The target was a DUF2969 domain-containing protein from Vagococcus, possibly a single domain of a longer chain. Its binding site spanned strands, a helix and nearby loops, mixing hydrophobic side chains with several acidic ones.

Target sequence: MKKNKSVEVELNEVTVQRNGEMVTIYQLTSGKTVIGEITELSENKFQVSSGTSFNLFTKSIDSGCEELLRYWNLTN

The starting binder, a nanobody (VHH): QVQLVESGGGLVQAGGSLRLSCAASGRTSSIDVMAWFRQAPGKEREFVAAVSKLNITSYADSVKGRFTISRDNAKNTVFLQMNSLKPEDTAVYYCAAGNELGPPRLARNYDYWGQGTQVTVSS

Folding the sequences together gives this model.
């Protein structure tokens, strides 16, 4: 059964400047809670993180989102 | 091998609402993300909203809080509920679909496009 109340999951794009370079960060959120972040390192390389203990690389934003959702569902 | 058909466009007064629909047909198993883009006269096409097969959504800042994208996975149909419409929202709205491997905001990541539907918001 699906939950009685849907919790919207949203991907928010933020571009920041770090040491003279523009870095694109994607935050995956559920309401006010940040599930994790996906940092664009290059065209096909994304660093996926949640807190200090979950960190891996994926080749796409979609794969990054899937990994974050799997991790979050197992720990929350 | 995917066809996208938009509907729901029209004329509306500022402050009003419209609901756009886009139905995908054909080899829809290749679709990972569906999106709406829009293009006003004399401007470049711009991203409006996207929704993935996992129901993860993204919105342009200019429409957050006013527009809601949703998806009926069983029917391969995406919707755009547009509330609190402004004259600046006047544009041709295009449905797009892709096998997403990159950022959802980039038009080049979408392989299939609809014909567009006109939305006109009068002041």
């Amino acid at each position: 059964m699906k939950k009685n109340k849907s919790v919207e999951v949203e991907l928010n794009e933020v571009t920041v400047q770090r040491n003279g370079e523009m870095v694109t960060i994607y935050q995956l959120t559920s309401g006010k809670t940040v599930i994790g972040e996906i940092t664009e390192l290059s065209e096909n390389k994304f660093q996926v993180s949640s807190g200090t203990s979950f960190n891996l690389f994926t080749k796409s934003i979609d794969s990054g989102c899937e990994e974050l959702l799997r991790y979050w569902n197992l720990t929350n | 091998q995917v066809q996208l058909v938009e509907s729901g466009g029209g004329l509306v007064q500022a402050g009003g609402s419209l609901r756009l629909s886009c139905a995908a047909s054909g080899r829809t198993s290749s679709i990972d993300v569906m999106a709406w883009f829009r293009q006003a006269p004399g401007k470049e096409r711009e991203f409006v909203a996207a929704v993935s097969k996992l129901n993860i959504t993204s919105y342009a800042d200019s429409v957050k809080g006013r527009f809601t994208i949703s998806r009926d996975n069983a029917k391969n149909t995406v919707f755009l509920q547009m509330n609190s419409l402004k004259p600046e929202d006047t544009a041709v709205y295009y449905c797009a679909a892709g096998n997403e491997l990159g950022p959802p905001r980039l038009a080049r990541n979408y392989d299939y496009w609809g014909q567009g539907t006109q939305v006109t918001v009068s002041s």

Every structure and every effect on binding described here came from computation, with nothing measured in the lab. A script chose the nanobody mutations, and each candidate was built on and compared with the best design so far, called the template. Residues are numbered sequentially along each chain, without an antibody numbering scheme.

## Candidate 1: Leu54His/Ser58Phe/Pro103Thr

Three binder residues changed together. In CDR2, Leu54 had rested against target Glu66 and Ser58 had hydrogen-bonded to the backbone of target Leu11, while Pro103 in CDR3 had touched target Ile61.

Predicted binding was weaker, and the starting design remained the template. The candidate could not be placed reliably on the target, and the loss could not be assigned to any one mutation.

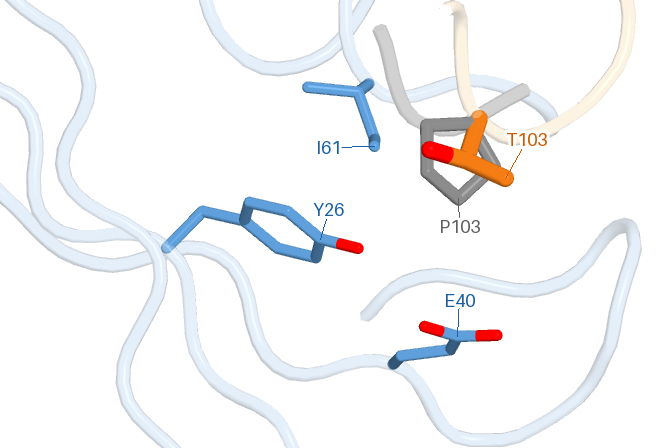
Pro103Thr, with the old side chain in gray, the new one in orange, and target Tyr26, Glu40 and Ile61 in blue. Only one of the repeated predictions is pictured each time, with dashes for its possible hydrogen bonds; the discussion ignores those that don't recur across predictions.

## Candidate 2: Lys53Leu/Tyr59Asp/Leu101Gly

Of the binder residues replaced here, Tyr59 had packed against target Glu10, whereas Lys53 and Leu101 had only grazed target Glu66 and Ser60, respectively.

The trio underperformed in silico and gave no dependable bound structure. An aspartate beside a glutamate could be repulsive, and glycine could loosen CDR3, but neither was tested alone.

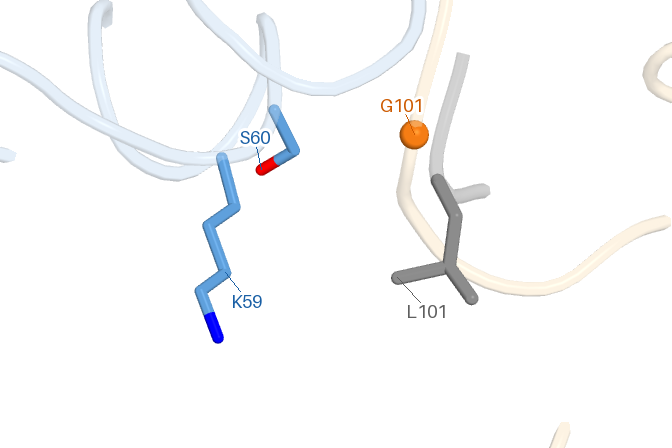
Leu101Gly, shown with target Lys59 and Ser60.

## Candidate 3: Glu100Leu

Glu100Leu removed a negative charge from CDR3, where the glutamate had sat against the target's similarly charged Asp62.

The result was a predicted loss, with the binding geometry left uncertain. Removing the apparent repulsion was not enough, perhaps because a hydrophobic leucine makes a poor neighbor for a carboxylate.

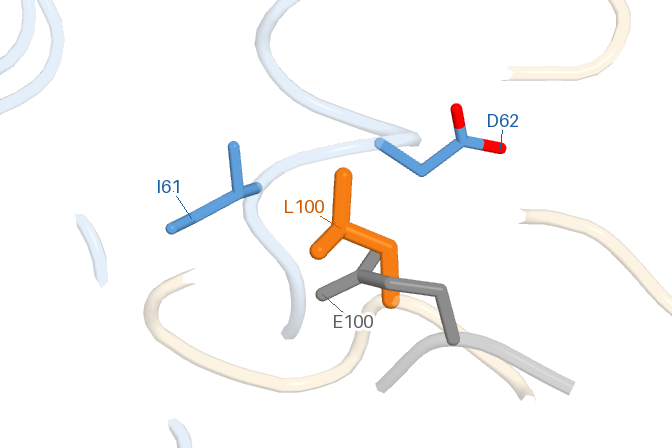
Glu100Leu beside target Ile61 and Asp62.

## Candidate 4: Leu54Asn

Leu54Asn put a polar amide where the binder's leucine had leaned on Glu66 in the target helix.

This mutation was expected to hurt. No trustworthy contacts emerged, but leucine may have suited the nonpolar stem of the glutamate better than asparagine did.

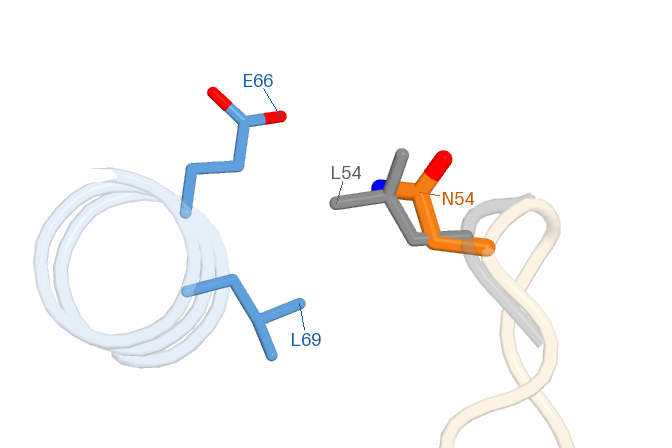
Leu54Asn with target Glu66 and Leu69.

## Candidate 5: Ser58Phe

Ser58Phe was now tried alone, replacing the binder serine that hydrogen-bonded to the backbone of target Leu11.

Predicted binding weakened, and no convincing complex was found. Phenylalanine has no hydroxyl to offer, and its ring may have been too bulky so close to the target strand.

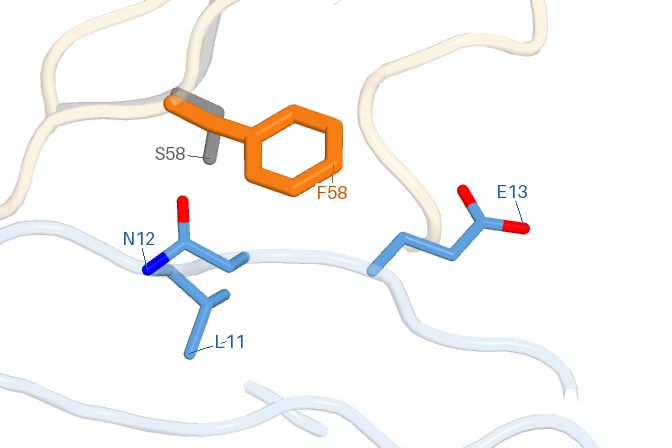
Ser58Phe alongside target Leu11, Asn12 and Glu13.

## Candidate 6: Thr57Phe

Thr57Phe introduced a ring one position earlier in CDR2. The threonine had paired its backbone with those of target Val9 and Leu11, as neighboring strands do, and made a further hydrogen bond to the Val9 backbone.

This candidate was expected to be a stronger binder and became the template. Phe57 kept the backbone pairing and packed against target Glu8, although binder Arg105 stopped packing against target Glu13. The broad ring probably added useful contact surface along the strand.

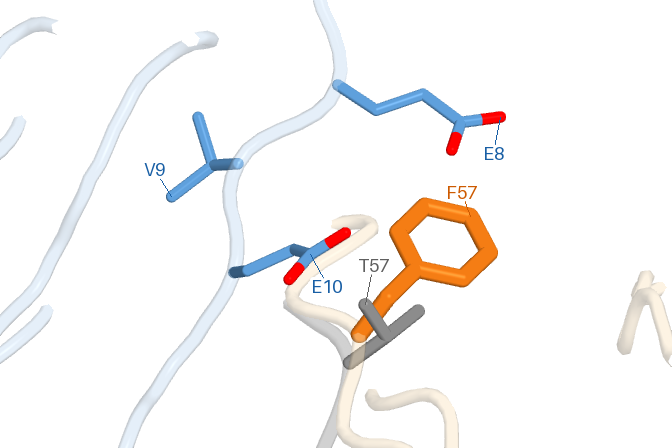
Thr57Phe with target Glu8, Val9 and Glu10.

## Candidate 7: Pro104Ser

Pro104Ser replaced a CDR3 proline that made only glancing contact with target Leu11.

A large predicted loss followed, with no reliable placement of the binder. So light a contact hardly explained it, but proline restricts the backbone and may have held the loop in shape.

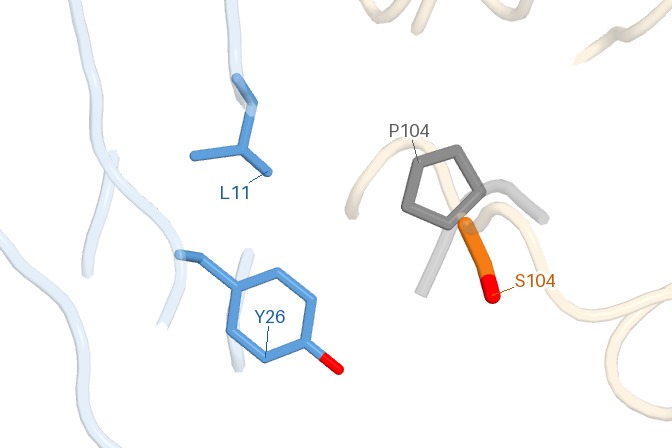
Pro104Ser near target Leu11 and Tyr26.

## Candidate 8: Leu54Ile

Leu54Ile exchanged a binder leucine for its isomer. In this template, Leu54 only brushed target Glu66 and Leu69.

Predicted binding was essentially unchanged, so leucine stayed. Isoleucine made the same light contacts. Together with the asparagine result, this suggested that hydrophobic character mattered more here than exact shape.

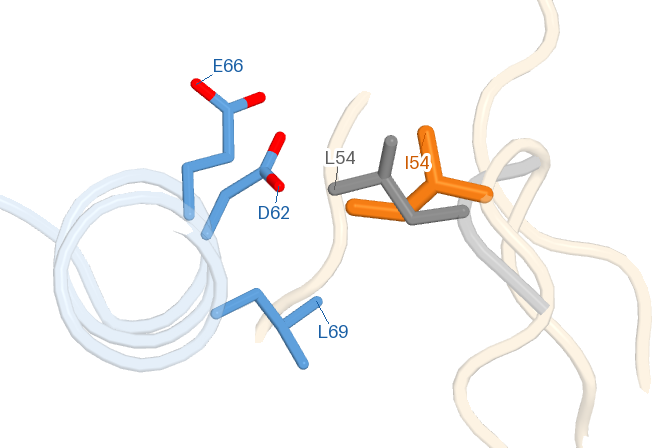
Leu54Ile with target Asp62, Glu66 and Leu69.

## Candidate 9: Ile56Arg

Ile56Arg brought a long, charged side chain into CDR2, where isoleucine had nestled among target Leu11, Leu28, Cys65 and Leu69.

The candidate was expected to be a far weaker binder, and its bound arrangement was unresolved. Those target residues formed a hydrophobic patch between strands and helix, where burying a charge would probably be costly.

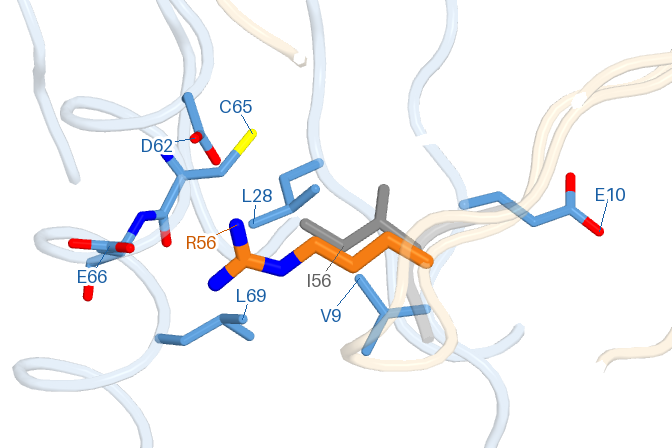
Ile56Arg laid onto the template's pose, with target residues including Leu28, Cys65 and Leu69.

## Candidate 10: Asn55Pro

Asn55Pro changed a CDR2 residue that scarcely reached target Val9.

It outperformed the template in silico and was carried forward. Pro55 touched target Val9 just as lightly, so contacts did not explain the gain. Proline may have steadied the loop in a shape suited to binding.

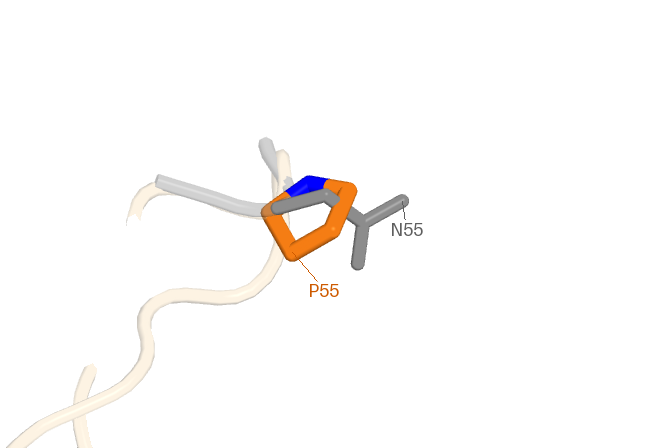
Asn55Pro, with no target residue close enough to be drawn.

## Candidate 11: Pro103Ser

Pro103Ser placed a small polar residue in CDR3, where proline now lay against target Tyr26 and Ile61.

Predicted binding was stronger, and Ser103 joined the template. It gave up the contact with target Ile61, kept the one with Tyr26 and formed a hydrogen bond to target Glu13. A hydroxyl is a good donor for a carboxylate, which plausibly outweighed the lost packing.

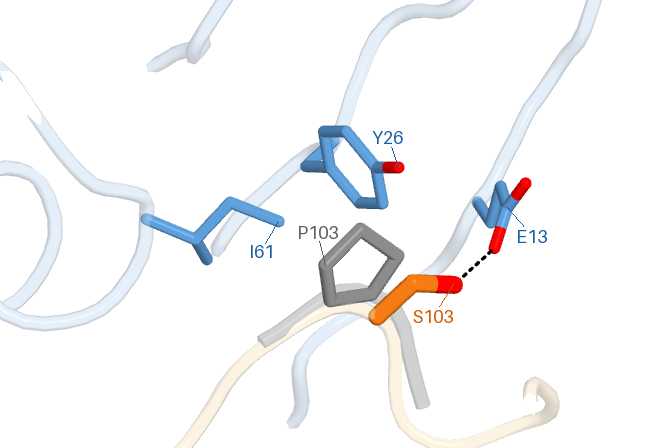
Pro103Ser with target Glu13, Tyr26 and Ile61.

## Candidate 12: Ser103Thr

Ser103Thr added a methyl group to the binder residue that bonded to target Glu13 and touched target Tyr26.

The addition was expected to hurt, and serine was retained. Thr103 still met the tyrosine but made no hydrogen bond to the glutamate, possibly because branching turned its hydroxyl away.

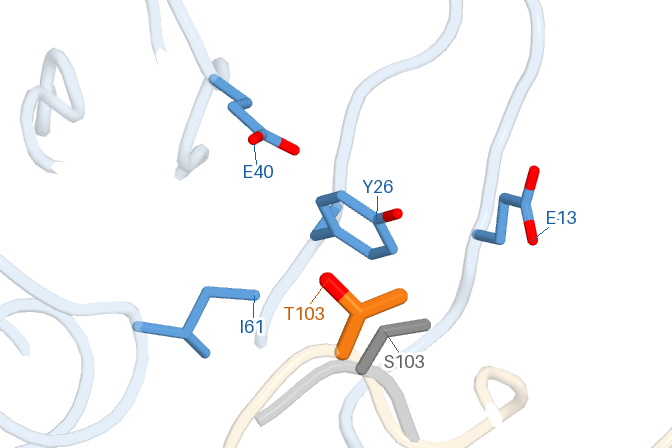
Ser103Thr amid target Glu13, Tyr26, Glu40 and Ile61.

## Candidate 13: Phe57Gln

Phe57Gln substituted a flexible, polar side chain at the binder position that covered target Glu8 and paired with the backbone of target Val9 and Leu11.

Predicted binding was much weaker, and the new contacts could not be established. Glutamine presumably could not stand in for the ring's flat, rigid packing surface.

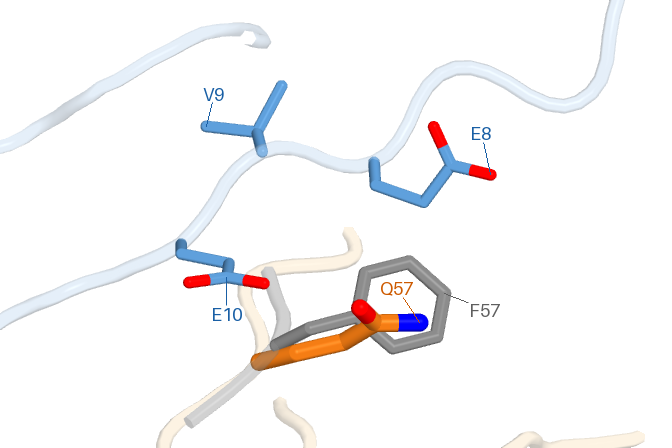
Phe57Gln beside target Glu8, Val9 and Glu10.

## Candidate 14: Ser58Asn

Ser58Asn offered an amide in place of the binder serine that bonded to the backbone of target Leu11.

This candidate underperformed by a wide margin in silico. Asn58 still made that bond, but binder Leu101 lost both the packing and the backbone hydrogen bond it had with target Asp62 in the template. The larger residue may have shifted the binder enough to disturb CDR3. Limited room would also fit the earlier phenylalanine result at position 58.

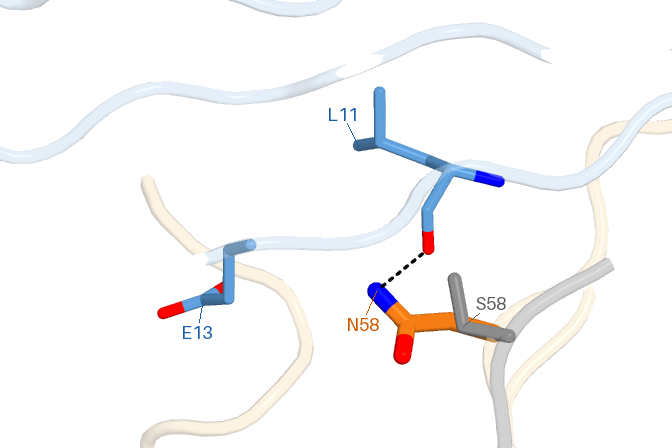
Ser58Asn with target Leu11 and Glu13.

## Candidate 15: Ser103Asp

Ser103Asp introduced a carboxylate where the binder's serine had hydrogen-bonded to target Glu13 and rested on target Tyr26.

The predicted loss was large, and no credible bound structure resulted. A charged aspartate cannot donate that hydrogen bond and would probably repel the glutamate.

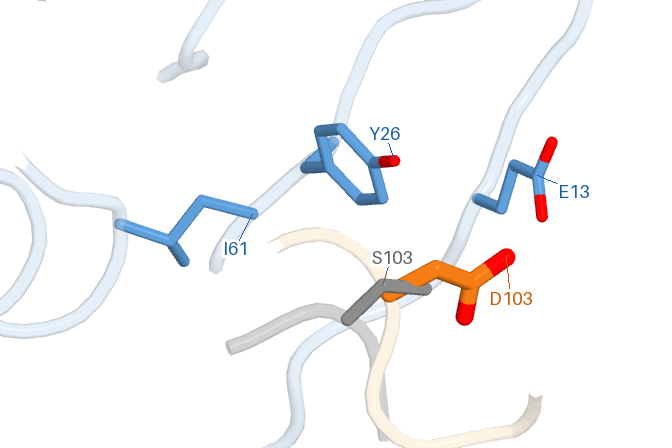
Ser103Asp near target Glu13, Tyr26 and Ile61.

## Candidate 16: Phe57Thr

Phe57Thr restored the binder's original residue, removing the ring that lay against target Glu8.

The reversion was expected to hurt greatly, so phenylalanine stayed. Backbone pairing with target Val9 and Leu11 survived, and binder Tyr59 gained packing against target Glu10, but the Glu8 contact was gone. This supported the idea that the ring contributed something beyond strand pairing.

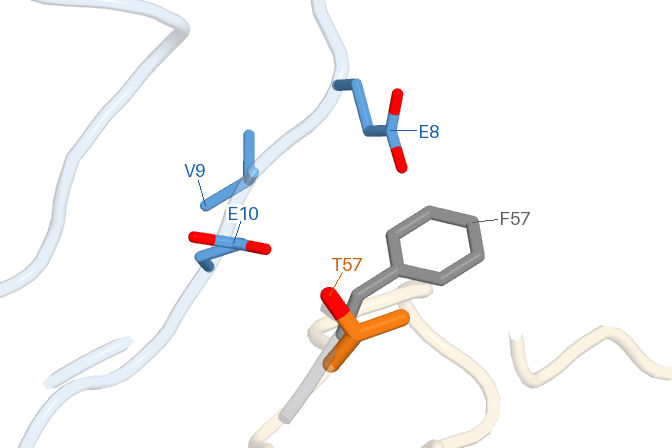
Phe57Thr alongside target Glu8, Val9 and Glu10.

## Candidate 17: Asp32Gly/Glu100Arg/Arg105Lys

This combination replaced two binder acids near target Asp62: Asp32 in CDR1, and Glu100, which packed against that aspartate and hydrogen-bonded to target Ser60. It also changed binder Arg105, which was again in contact with target Glu13.

Together the mutations gave a predicted gain, and all were kept. Gly32 had no consistent target contact, Arg100 lay against target Asp62 without the bond to Ser60, and Lys105 maintained the contact with target Glu13. Binder Leu101 also gained packing against target Leu11.

Relief of charge repulsion was a plausible reason, and arginine should suit an acidic neighbor better than the leucine tried earlier. Still, no single mutation could be given the credit.

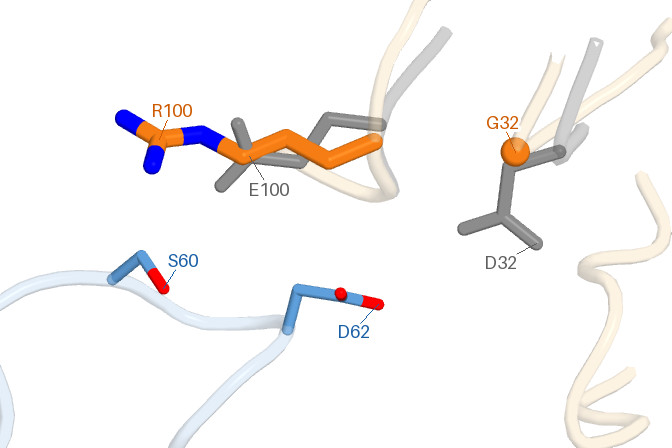
Glu100Arg and Asp32Gly with target Ser60 and Asp62.

## The final design

Candidate 17 was the best design overall, with predicted binding far stronger than that of the starting nanobody and a confidently modelled interface. It carried Asp32Gly/Asn55Pro/Thr57Phe/Glu100Arg/Pro103Ser/Arg105Lys.

Final sequence: QVQLVESGGGLVQAGGSLRLSCAASGRTSSIGVMAWFRQAPGKEREFVAAVSKLPIFSYADSVKGRFTISRDNAKNTVFLQMNSLKPEDTAVYYCAAGNRLGSPKLARNYDYWGQGTQVTVSS

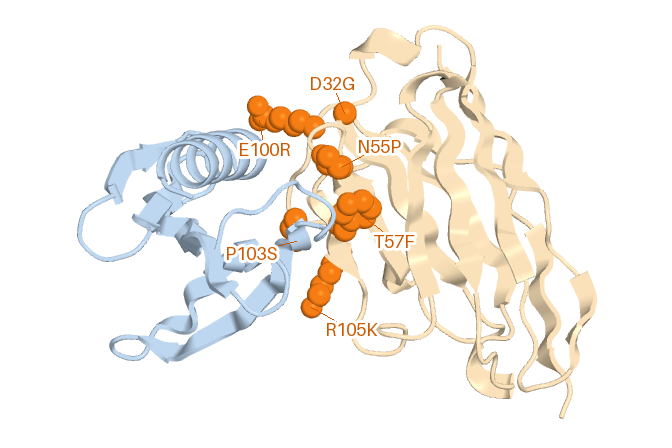
The whole final complex, with the target in pale blue, the binder in pale orange and the side chains that differ from the start as orange spheres.

## What this target wants from a binder

The predictions favored a CDR2 that paired its backbone with target Val9 and Leu11. Around that pairing, they preferred hydrophobic Ile56 in the patch between strands and helix, an aromatic ring at binder position 57 against target Glu8, and a small serine at 58. Leucine or isoleucine suited position 54, and proline suited 55. Binder Tyr59 and framework Lys64 extended the modelled interface to target Glu10 and Asn12.

In CDR3, the favored design used Ser103 to hydrogen-bond to target Glu13, Pro104 to meet target Leu11, and Leu101 to span target Leu11 and Asp62. Near that aspartate, glycine at binder position 32 and arginine at 100 were preferred to two acids, though only tested as a package with Lys105.

The changes to avoid, according to the predictions, were arginine at binder position 56, polar replacements at 54 or 57, larger side chains at 58, leucine at 100, threonine or aspartate at 103, and serine in place of Pro104.